Student: What kind of surface does the binder cover?

Tutor: It covers a patch of loops, strands and helices on a MOSC domain-containing protein from the Terrabacteria group, where several arginines lie among nonpolar side chains. All the structures and outcomes we discuss are computed predictions, not measurements.

Student: Here is the target, possibly one domain of the full protein: MAQGWVEGIFICPTASMPMISLDAVRAIAGEGLEGDRYQKGIGFYSDGQDGRQLTLIEVEDLEQLESTYNVSLAQHECRRNLVTRGIRLPDLIGKRFQVGNVTCLGIRMCPPCNHLEELTRPGPLRGLARSGGIRAHILTDGVIHVGDQVIGDW

And here is the starting minibinder, 67 residues long: QELTSDDLFIIMLQLLDVRDNYPKDSEGYKETASILKAFGMENEEKEVESLSKEQLEQVMNIFKKYQ

This is the structural model for those sequences.
Amino acid sequence: MAQGWVEGIFICPTASMPMISLDAVRAIAGEGLEGDRYQKGIGFYSDGQDGRQLTLIEVEDLEQLESTYNVSLAQHECRRNLVTRGIRLPDLIGKRFQVGNVTCLGIRMCPPCNHLEELTRPGPLRGLARSGGIRAHILTDGVIHVGDQVIGDW
Amino acid sequence: QELTSDDLFIIMLQLLDVRDNYPKDSEGYKETASILKAFGMENEEKEVESLSKEQLEQVMNIFKKYQ
């Protein structure tokens, strides 16, 4: 049973603006996190196909960036909704998992963000192809808090 | 100069993100999905070993048009 926890929660209400750090946020099934720019109403994206409802990244991957590539990227700079510790997020792809009381479905990896590409040029961005975190769908409504458990294979 | 397997993986993830930024009945979705299918980039479990110069040009056109 894979188990970790939420270390940080971030939303971006307006595209290209800095992420806002939160202690808690409403998760809205089929849509995203309340207030985030990727939260969408029922309609074009209600079929669960867009893969943009929720993004997660491991803090361990951020720490590895600093130790391996001498690149500093703060949690809010990675442009992901949830920063986790203690769980390998790629292992959740194709599987249901819990974030606190919220059920999610792992969808696919995220590519490295543009900021990371800029920080590692002309460096080995290619070695970071699989360190960008994952996208997930939210299957049930609830509130996610910093410190909530992230549990795979429930 | 040549694309590595990591470059192709990143391109695939970026194309999937572009496709999913659009409604399923839109040109953005359909055109991007067609490219993903034609190039064997529909999921991350399949390994794409290379893109021709023409294929890469088509990918760049998608990014220019829809990204």
């Amino acid at each position: 049973m894979a188990q970790g926890w939420v270390e940080g929660i971030f939303i971006c209400p307006t595209a290209s603006m800095p992420m806002i750090s939160l202690d808690a946020v409403r998760a809205i099934a089929g849509e995203g996190l309340e207030g985030d720019r990727y939260q969408k109403g029922i309609g074009f994206y209600s079929d669960g196909q867009d893969g943009r409802q929720l993004t997660l990244i491991e803090v361990e991957d951020l720490e590895q960036l600093e130790s391996t590539y001498n690149v500093s990227l703060a949690q809010h700079e990675c442009r992901r909704n949830l920063v986790t510790r203690g769980i390998r997020l790629p292992d959740l792809i194709g599987k249901r998992f819990q974030v606190g009381n919220v059920t999610c479905l792992g969808i696919r990896m995220c590519p490295p963000c543009n900021h990371l590409e800029e920080l590692t040029r002309p460096g080995p961005l290619r070695g970071l192809a699989r360190s960008g975190g994952i996208r997930a769908h939210i299957l049930t409504d609830g509130v996610i808090h910093v410190g909530d458990q992230v549990i795979g294979d429930w | 100069q040549e694309l590595t397997s990591d470059d192709l993986f990143i391109i695939m993830l970026q194309l999937l993100d572009v496709r999913d930024n659009y409604p399923k009945d839109s040109e953005g979705y359909k055109e991007t999905a067609s490219i993903l299918k034609a190039f064997g980039m529909e999921n991350e479990e399949k390994e794409v070993e290379s893109l021709s110069k023409e294929q890469l040009e088509q990918v760049m056109n998608i990014f220019k048009k829809y990204q």

How do they meet?

Tutor: Mostly through the binder's first helix. Its Phe9, Ile10 and Leu13 cover target Met109, Pro111, Pro112 and Ala129, while its aspartates pair with target arginines on either side. Each step is compared with the reference, the best design so far.

Student: Step one makes the binder mutations Phe9Met and Pro23Phe. What happens?

Tutor: The pair is computed to be strongly unfavorable. In the reference, binder Phe9 rests against target Met109, Ala129 and Arg130, and binder Pro23, in the loop after the helix, meets target Phe44. The variant cannot be placed reliably on the target, and neither mutation can be blamed alone.

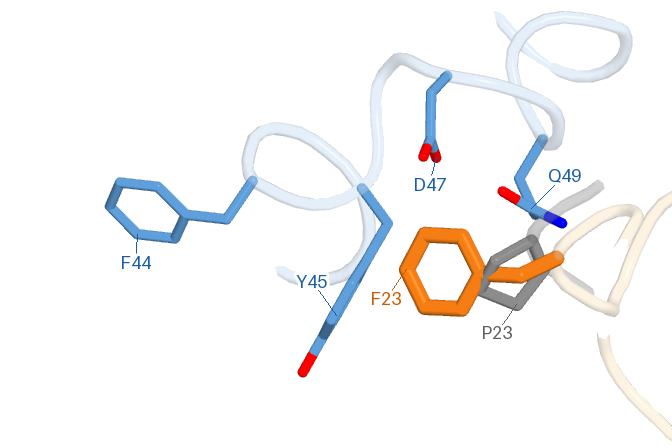
Pro23Phe is shown near target Phe44, Tyr45 and Asp47, with the old side chain gray, the new one orange and target residues blue. Dashes in these pictures mark polar contacts in a single prediction; the text counts only contacts that most of the models share.

Student: What about Asn21Tyr with Tyr22Leu?

Tutor: The modelled interaction gets weaker. Binder Tyr21 keeps the backbone hydrogen bond to target Tyr45, leans on Arg52 and hydrogen-bonds to Arg135, while binder position 22 only grazes the target either way. Elsewhere, binder Leu16 loses its backbone hydrogen bond to target Arg108, so the new contacts may come at a cost to how the helix sits.

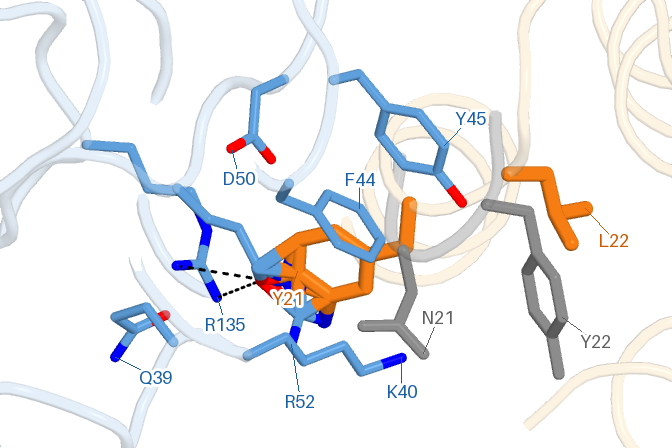
Asn21Tyr and Tyr22Leu appear with target Phe44, Tyr45, Arg52 and Arg135.

Student: How do Asp7Phe and Leu13Phe fare?

Tutor: They are predicted to be very damaging, leaving no dependable bound arrangement. In the first helix, binder Asp7 forms a salt bridge with target Arg126, and binder Leu13 fits against target Met109 and Pro111. Phenylalanine cannot supply the charge at one site and may be too bulky at the other, but the effects are not separated.

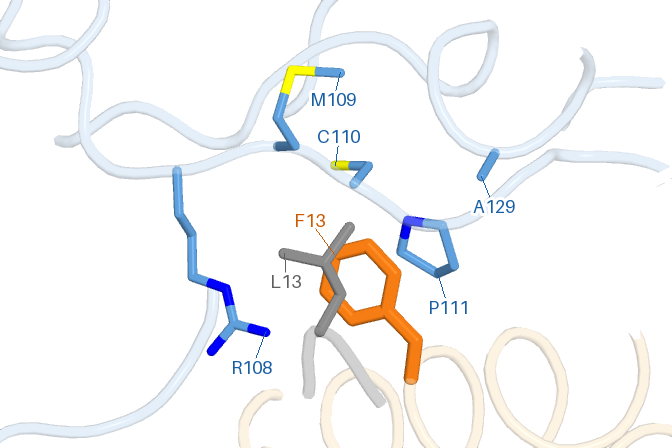
Leu13Phe is drawn beside target Met109, Cys110 and Pro111.

Student: And Leu16Glu with Asp17Arg?

Tutor: That variant is expected to be a much weaker binder, and its placement is uncertain. Binder Leu16 lies against target Arg108, and binder Asp17 pairs with both Arg108 and Arg135. An arginine facing those positive charges plausibly repels them, although losing the leucine could contribute too.

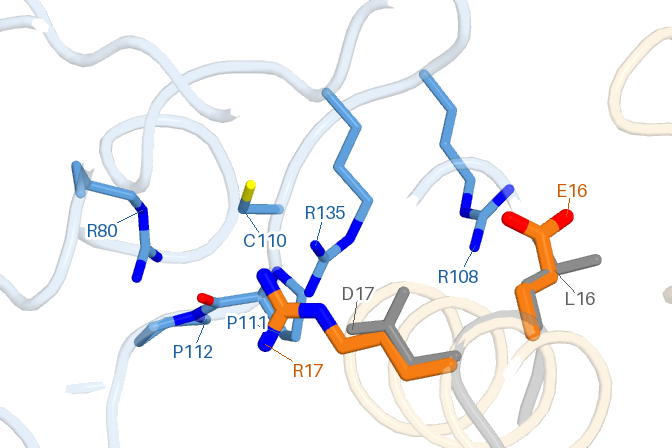
Leu16Glu and Asp17Arg are overlaid on the reference pose near target Arg108, Pro111 and Arg135.

Student: What comes of Asp6Phe and Asn21Phe?

Tutor: The modelled interaction gets far weaker, with no clear docking. These mutations sit at opposite ends of the first helix, where binder Asp6 makes a salt bridge with target Arg130 and the backbone of binder Asn21 bonds to target Tyr45. Removing the charge pair is one possible cause. The starting design remains the reference.

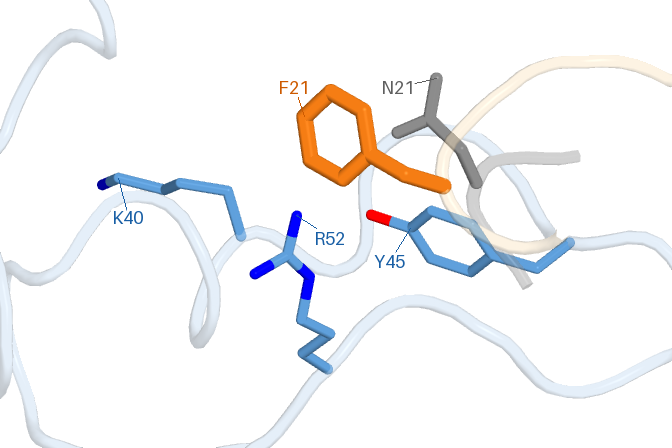
Asn21Phe is shown with target Lys40, Tyr45 and Arg52.

Student: Step six combines Asp20Thr and Asn21Glu. How does it do?

Tutor: It is computed to be favorable and becomes the reference. Binder Thr20 trades a salt bridge with target Arg108 for a hydrogen bond, and also bonds to the backbone of target Asp50 and, through its own backbone, to Arg52. Binder Glu21 gives up the link to target Tyr45 for a salt bridge with Arg37 and a hydrogen bond to Tyr38.

The binder also shifts, bringing its Ile10, Leu13 and Asp17 against target Leu119, Cys110 and Pro111, respectively. Moving the negative charge along by one position, onto a longer side chain, may suit this polar region, but the credit belongs to the pair.

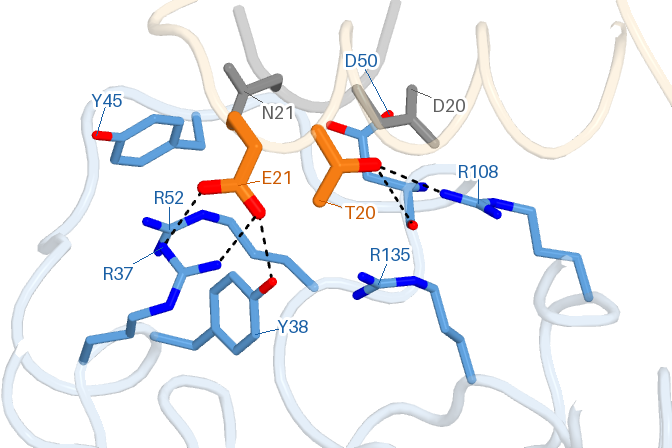
Asp20Thr and Asn21Glu appear among target Arg37, Tyr38, Asp50, Arg52 and Arg108.

Student: From there, what does Thr20Trp do?

Tutor: It is predicted to be highly damaging. Binder Thr20 sits among target Asp50, Arg52 and Arg108, hydrogen-bonding to each, whereas the tryptophan variant has no trustworthy placement. Its large ring probably fits poorly here, and it lacks threonine's hydroxyl.

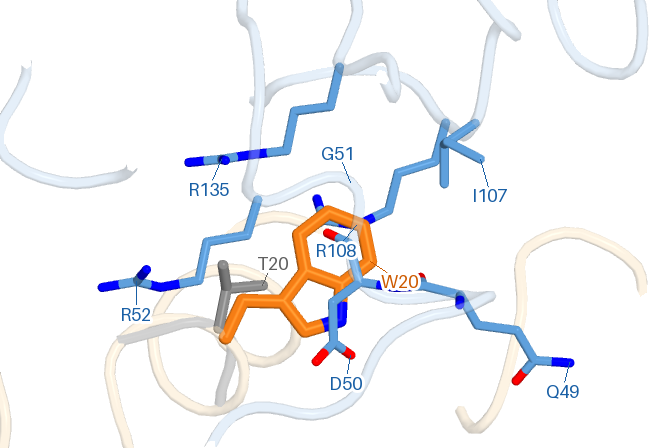
Thr20Trp is overlaid on the reference pose beside target Asp50, Arg52 and Arg108.

Student: And Arg19Asn?

Tutor: The result is expected to be a far weaker binder, without a well-defined bound position. In the reference, Arg19 on the binder's first helix forms a salt bridge with target Asp50. Asparagine is shorter and neutral, which suggests that reach and positive charge matter here, even on an arginine-rich target.

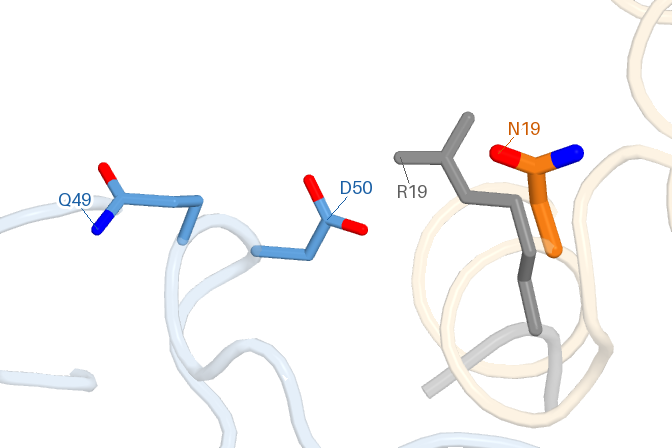
Arg19Asn is drawn with target Gln49 and Asp50.

Student: What happens with Gln14Trp and Pro23Met?

Tutor: Together they are computed to be very unfavorable. Binder Gln14 lies against target Pro111 and Leu119, and binder Pro23 against target Tyr45. Tryptophan might crowd the helix face, or losing proline might loosen the loop, but there is no reliable complex to settle it.

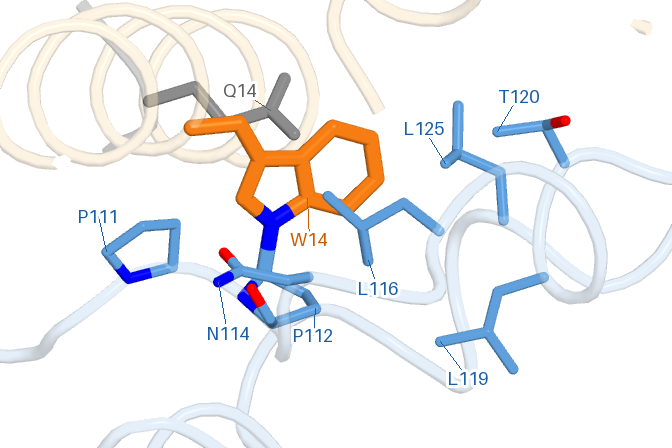
Gln14Trp is shown near target Pro111, Pro112 and Leu119.

Student: How about Thr20Asp with Tyr22Leu?

Tutor: This time the modelled interaction gets weaker. Binder Asp20 forms salt bridges with target Arg108 and Arg135, while binder Leu22 stays peripheral. However, the binder shifts: its Ile10 leaves target Leu119, its Leu13 leaves Cys110, and its Arg19 loses the bridge to Asp50. The new charge pairs apparently fail to repay those losses.

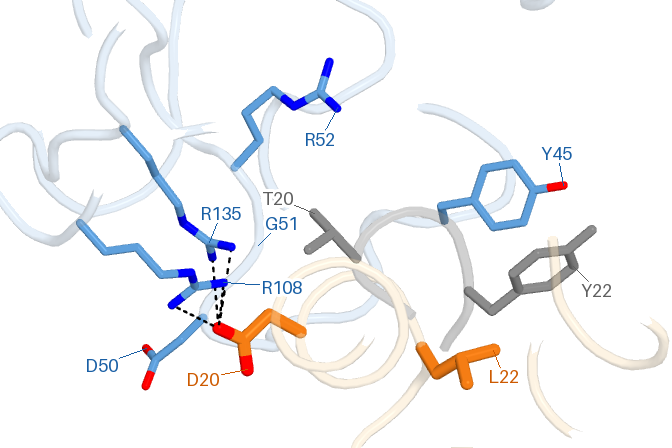
Thr20Asp and Tyr22Leu appear with target Tyr45, Asp50, Arg108 and Arg135.

Student: Next come Ile10Ala and Glu21Tyr. What is the prediction?

Tutor: They are predicted to be severely damaging, and the docking becomes uncertain. Binder Ile10 nestles against target Pro112, Leu119 and Ala129, a nonpolar patch that alanine would cover poorly. Tyrosine removes the charge that binder Glu21 offers target Arg37. Either loss could matter.

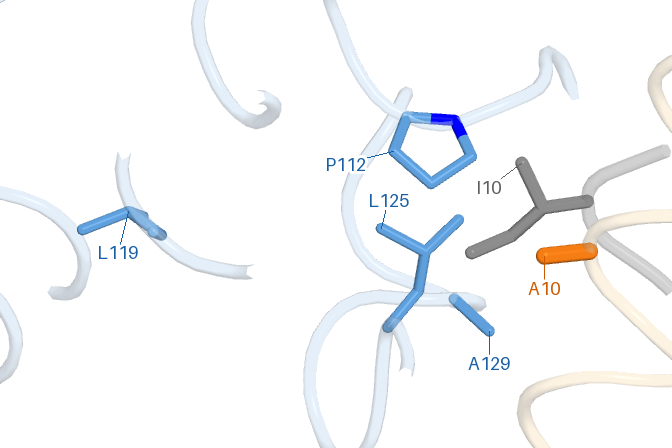
Ile10Ala is drawn among target Pro112, Leu119, Leu125 and Ala129.

Student: What do Tyr22Leu and Glu47Pro give?

Tutor: The combination is predicted to be advantageous, and both mutations enter the reference. Both lie in binder loops: position 22 still only brushes target Tyr45, and position 47 has no lasting contact before or after. Elsewhere, binder Glu21 gains salt bridges with target Arg52 and Arg135, and binder Pro23 reaches target Phe44. Some contacts go, including binder Ile10 with target Leu119 and the bond from binder Thr20 to the backbone of target Asp50.

The benefit looks indirect, perhaps through loop shape. Tyr22Leu also appears in two unfavorable pairs, but neither mutation is tried alone, so we cannot assign the credit.

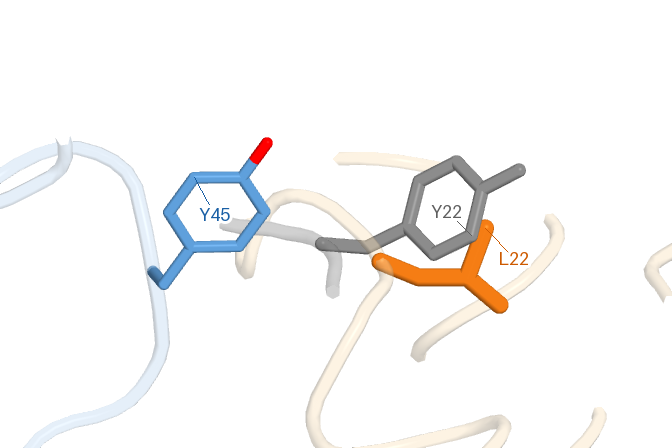
Tyr22Leu is shown beside target Tyr45.

Student: What about Tyr29Asn, in the binder's second helix?

Tutor: It is computed to be strongly unfavorable. Binder Tyr29 touches and hydrogen-bonds to target Ser46, whereas asparagine makes no persistent contact. The salt bridges from binder Arg19 to target Asp50 and from binder Glu21 to target Arg52 also disappear, as does the contact of binder Lys24 with target Tyr45.

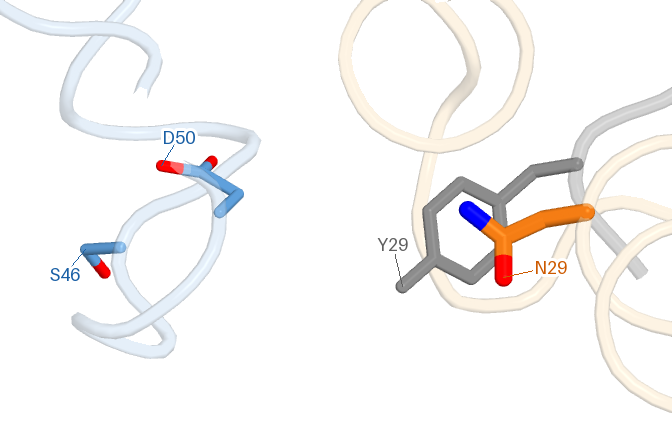
Tyr29Asn appears with target Ser46 and Asp50.

Student: How does Thr20Tyr compare with the reference?

Tutor: It is expected to be a much weaker binder, with no convincing placement. Binder Thr20 lies close against target Asp50 and Arg52 and hydrogen-bonds to Arg108. Tyrosine has a hydroxyl too, but at the far end of a ring. Taken with tryptophan, this suggests little room for bulk.

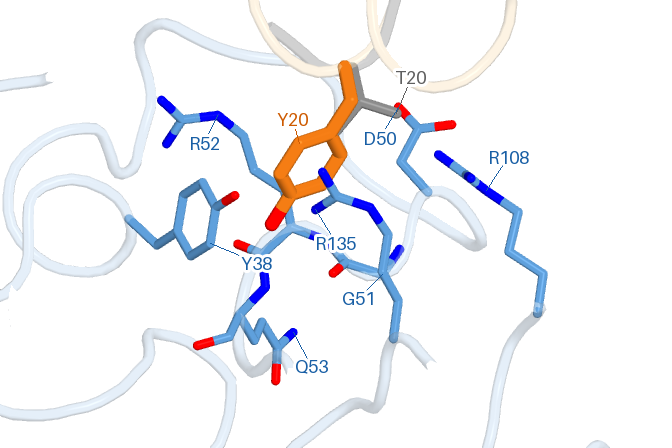
Thr20Tyr is overlaid on the reference pose near target Asp50, Arg52, Arg108 and Arg135.

Student: And Tyr29Gln?

Tutor: The modelled interaction gets stronger, and this becomes the reference. Binder Gln29 only skims target Tyr45, and binder Lys24 loses contacts with target Gly43 and Ser46, but binder Thr20 gains hydrogen bonds to the backbone and side chain of target Asp50.

Both glutamine and asparagine give up the bond to target Ser46, so that loss cannot explain their opposite outcomes. The longer glutamine may better preserve the nearby salt bridges, though its own contacts do not show how.

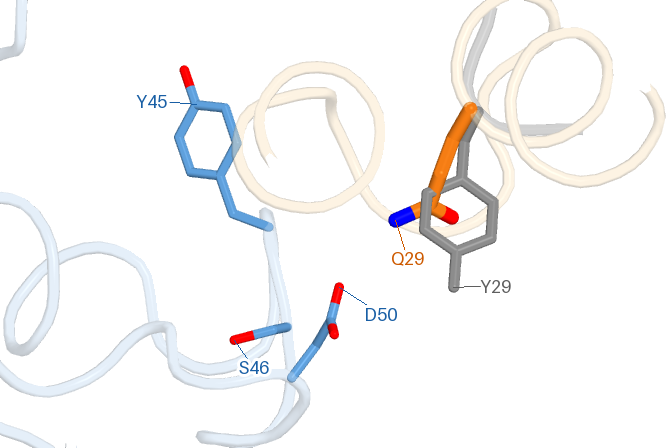
Tyr29Gln is drawn with target Tyr45, Ser46 and Asp50.

Student: What does Glu44Arg do?

Tutor: It is predicted to be very damaging, so the reference stands. From a binder loop, Glu44 rests on target Arg108 and hydrogen-bonds to the backbone of Met109. Binder Arg44 holds no stable contact, and the binder docks differently. Arginine's side chain cannot accept that hydrogen bond and is probably repelled by target Arg108.

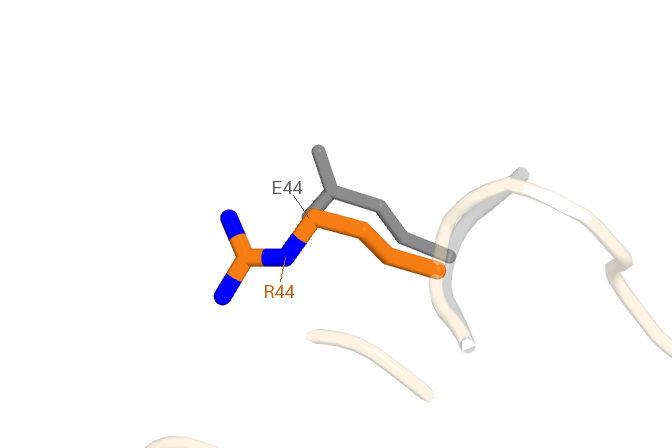
Glu44Arg is shown with the reference binder overlaid on the variant's pose.

Student: Which design is best overall?

Tutor: The one carrying Asp20Thr, Asn21Glu, Tyr22Leu, Tyr29Gln and Glu47Pro. It is expected to be a much stronger binder than the start, and its interface is predicted with confidence.

Its sequence is: QELTSDDLFIIMLQLLDVRTELPKDSEGQKETASILKAFGMENEEKPVESLSKEQLEQVMNIFKKYQ

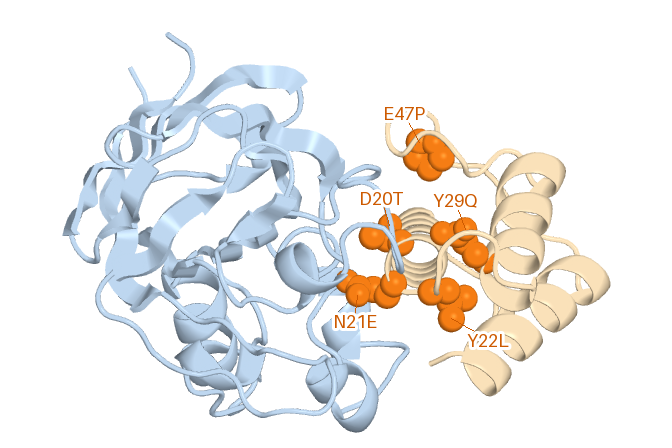
The whole final complex shows the target in pale blue and the binder in pale orange, with side chains that differ from the start as orange spheres.

Student: So what does this target want from a binder?

Tutor: The predictions favor a helix with a nonpolar center and acidic flanks. Binder Phe9, Ile10 and Leu13 cover the patch around target Met109, Pro111 and Pro112. Binder Asp6 and Asp7 pair with target Arg130 and Arg126, and binder Asp17 with target Arg108 and Arg135. These positions change only in paired mutations, so their individual importance is inferred.

Toward the helix end, the predictions favor a positive Arg19 facing target Asp50, a small hydrogen-bonding Thr20, and an acidic Glu21 reaching target Tyr38, Arg52 and Arg135. Beyond it, they favor binder Glu44 beside target Arg108 and Met109, glutamine over tyrosine or asparagine at binder position 29, and Leu22 with Pro47 in the loops. They argue against large rings at position 20, asparagine at 19 or 29, and replacing the acids that face target arginines with aromatic or positive side chains.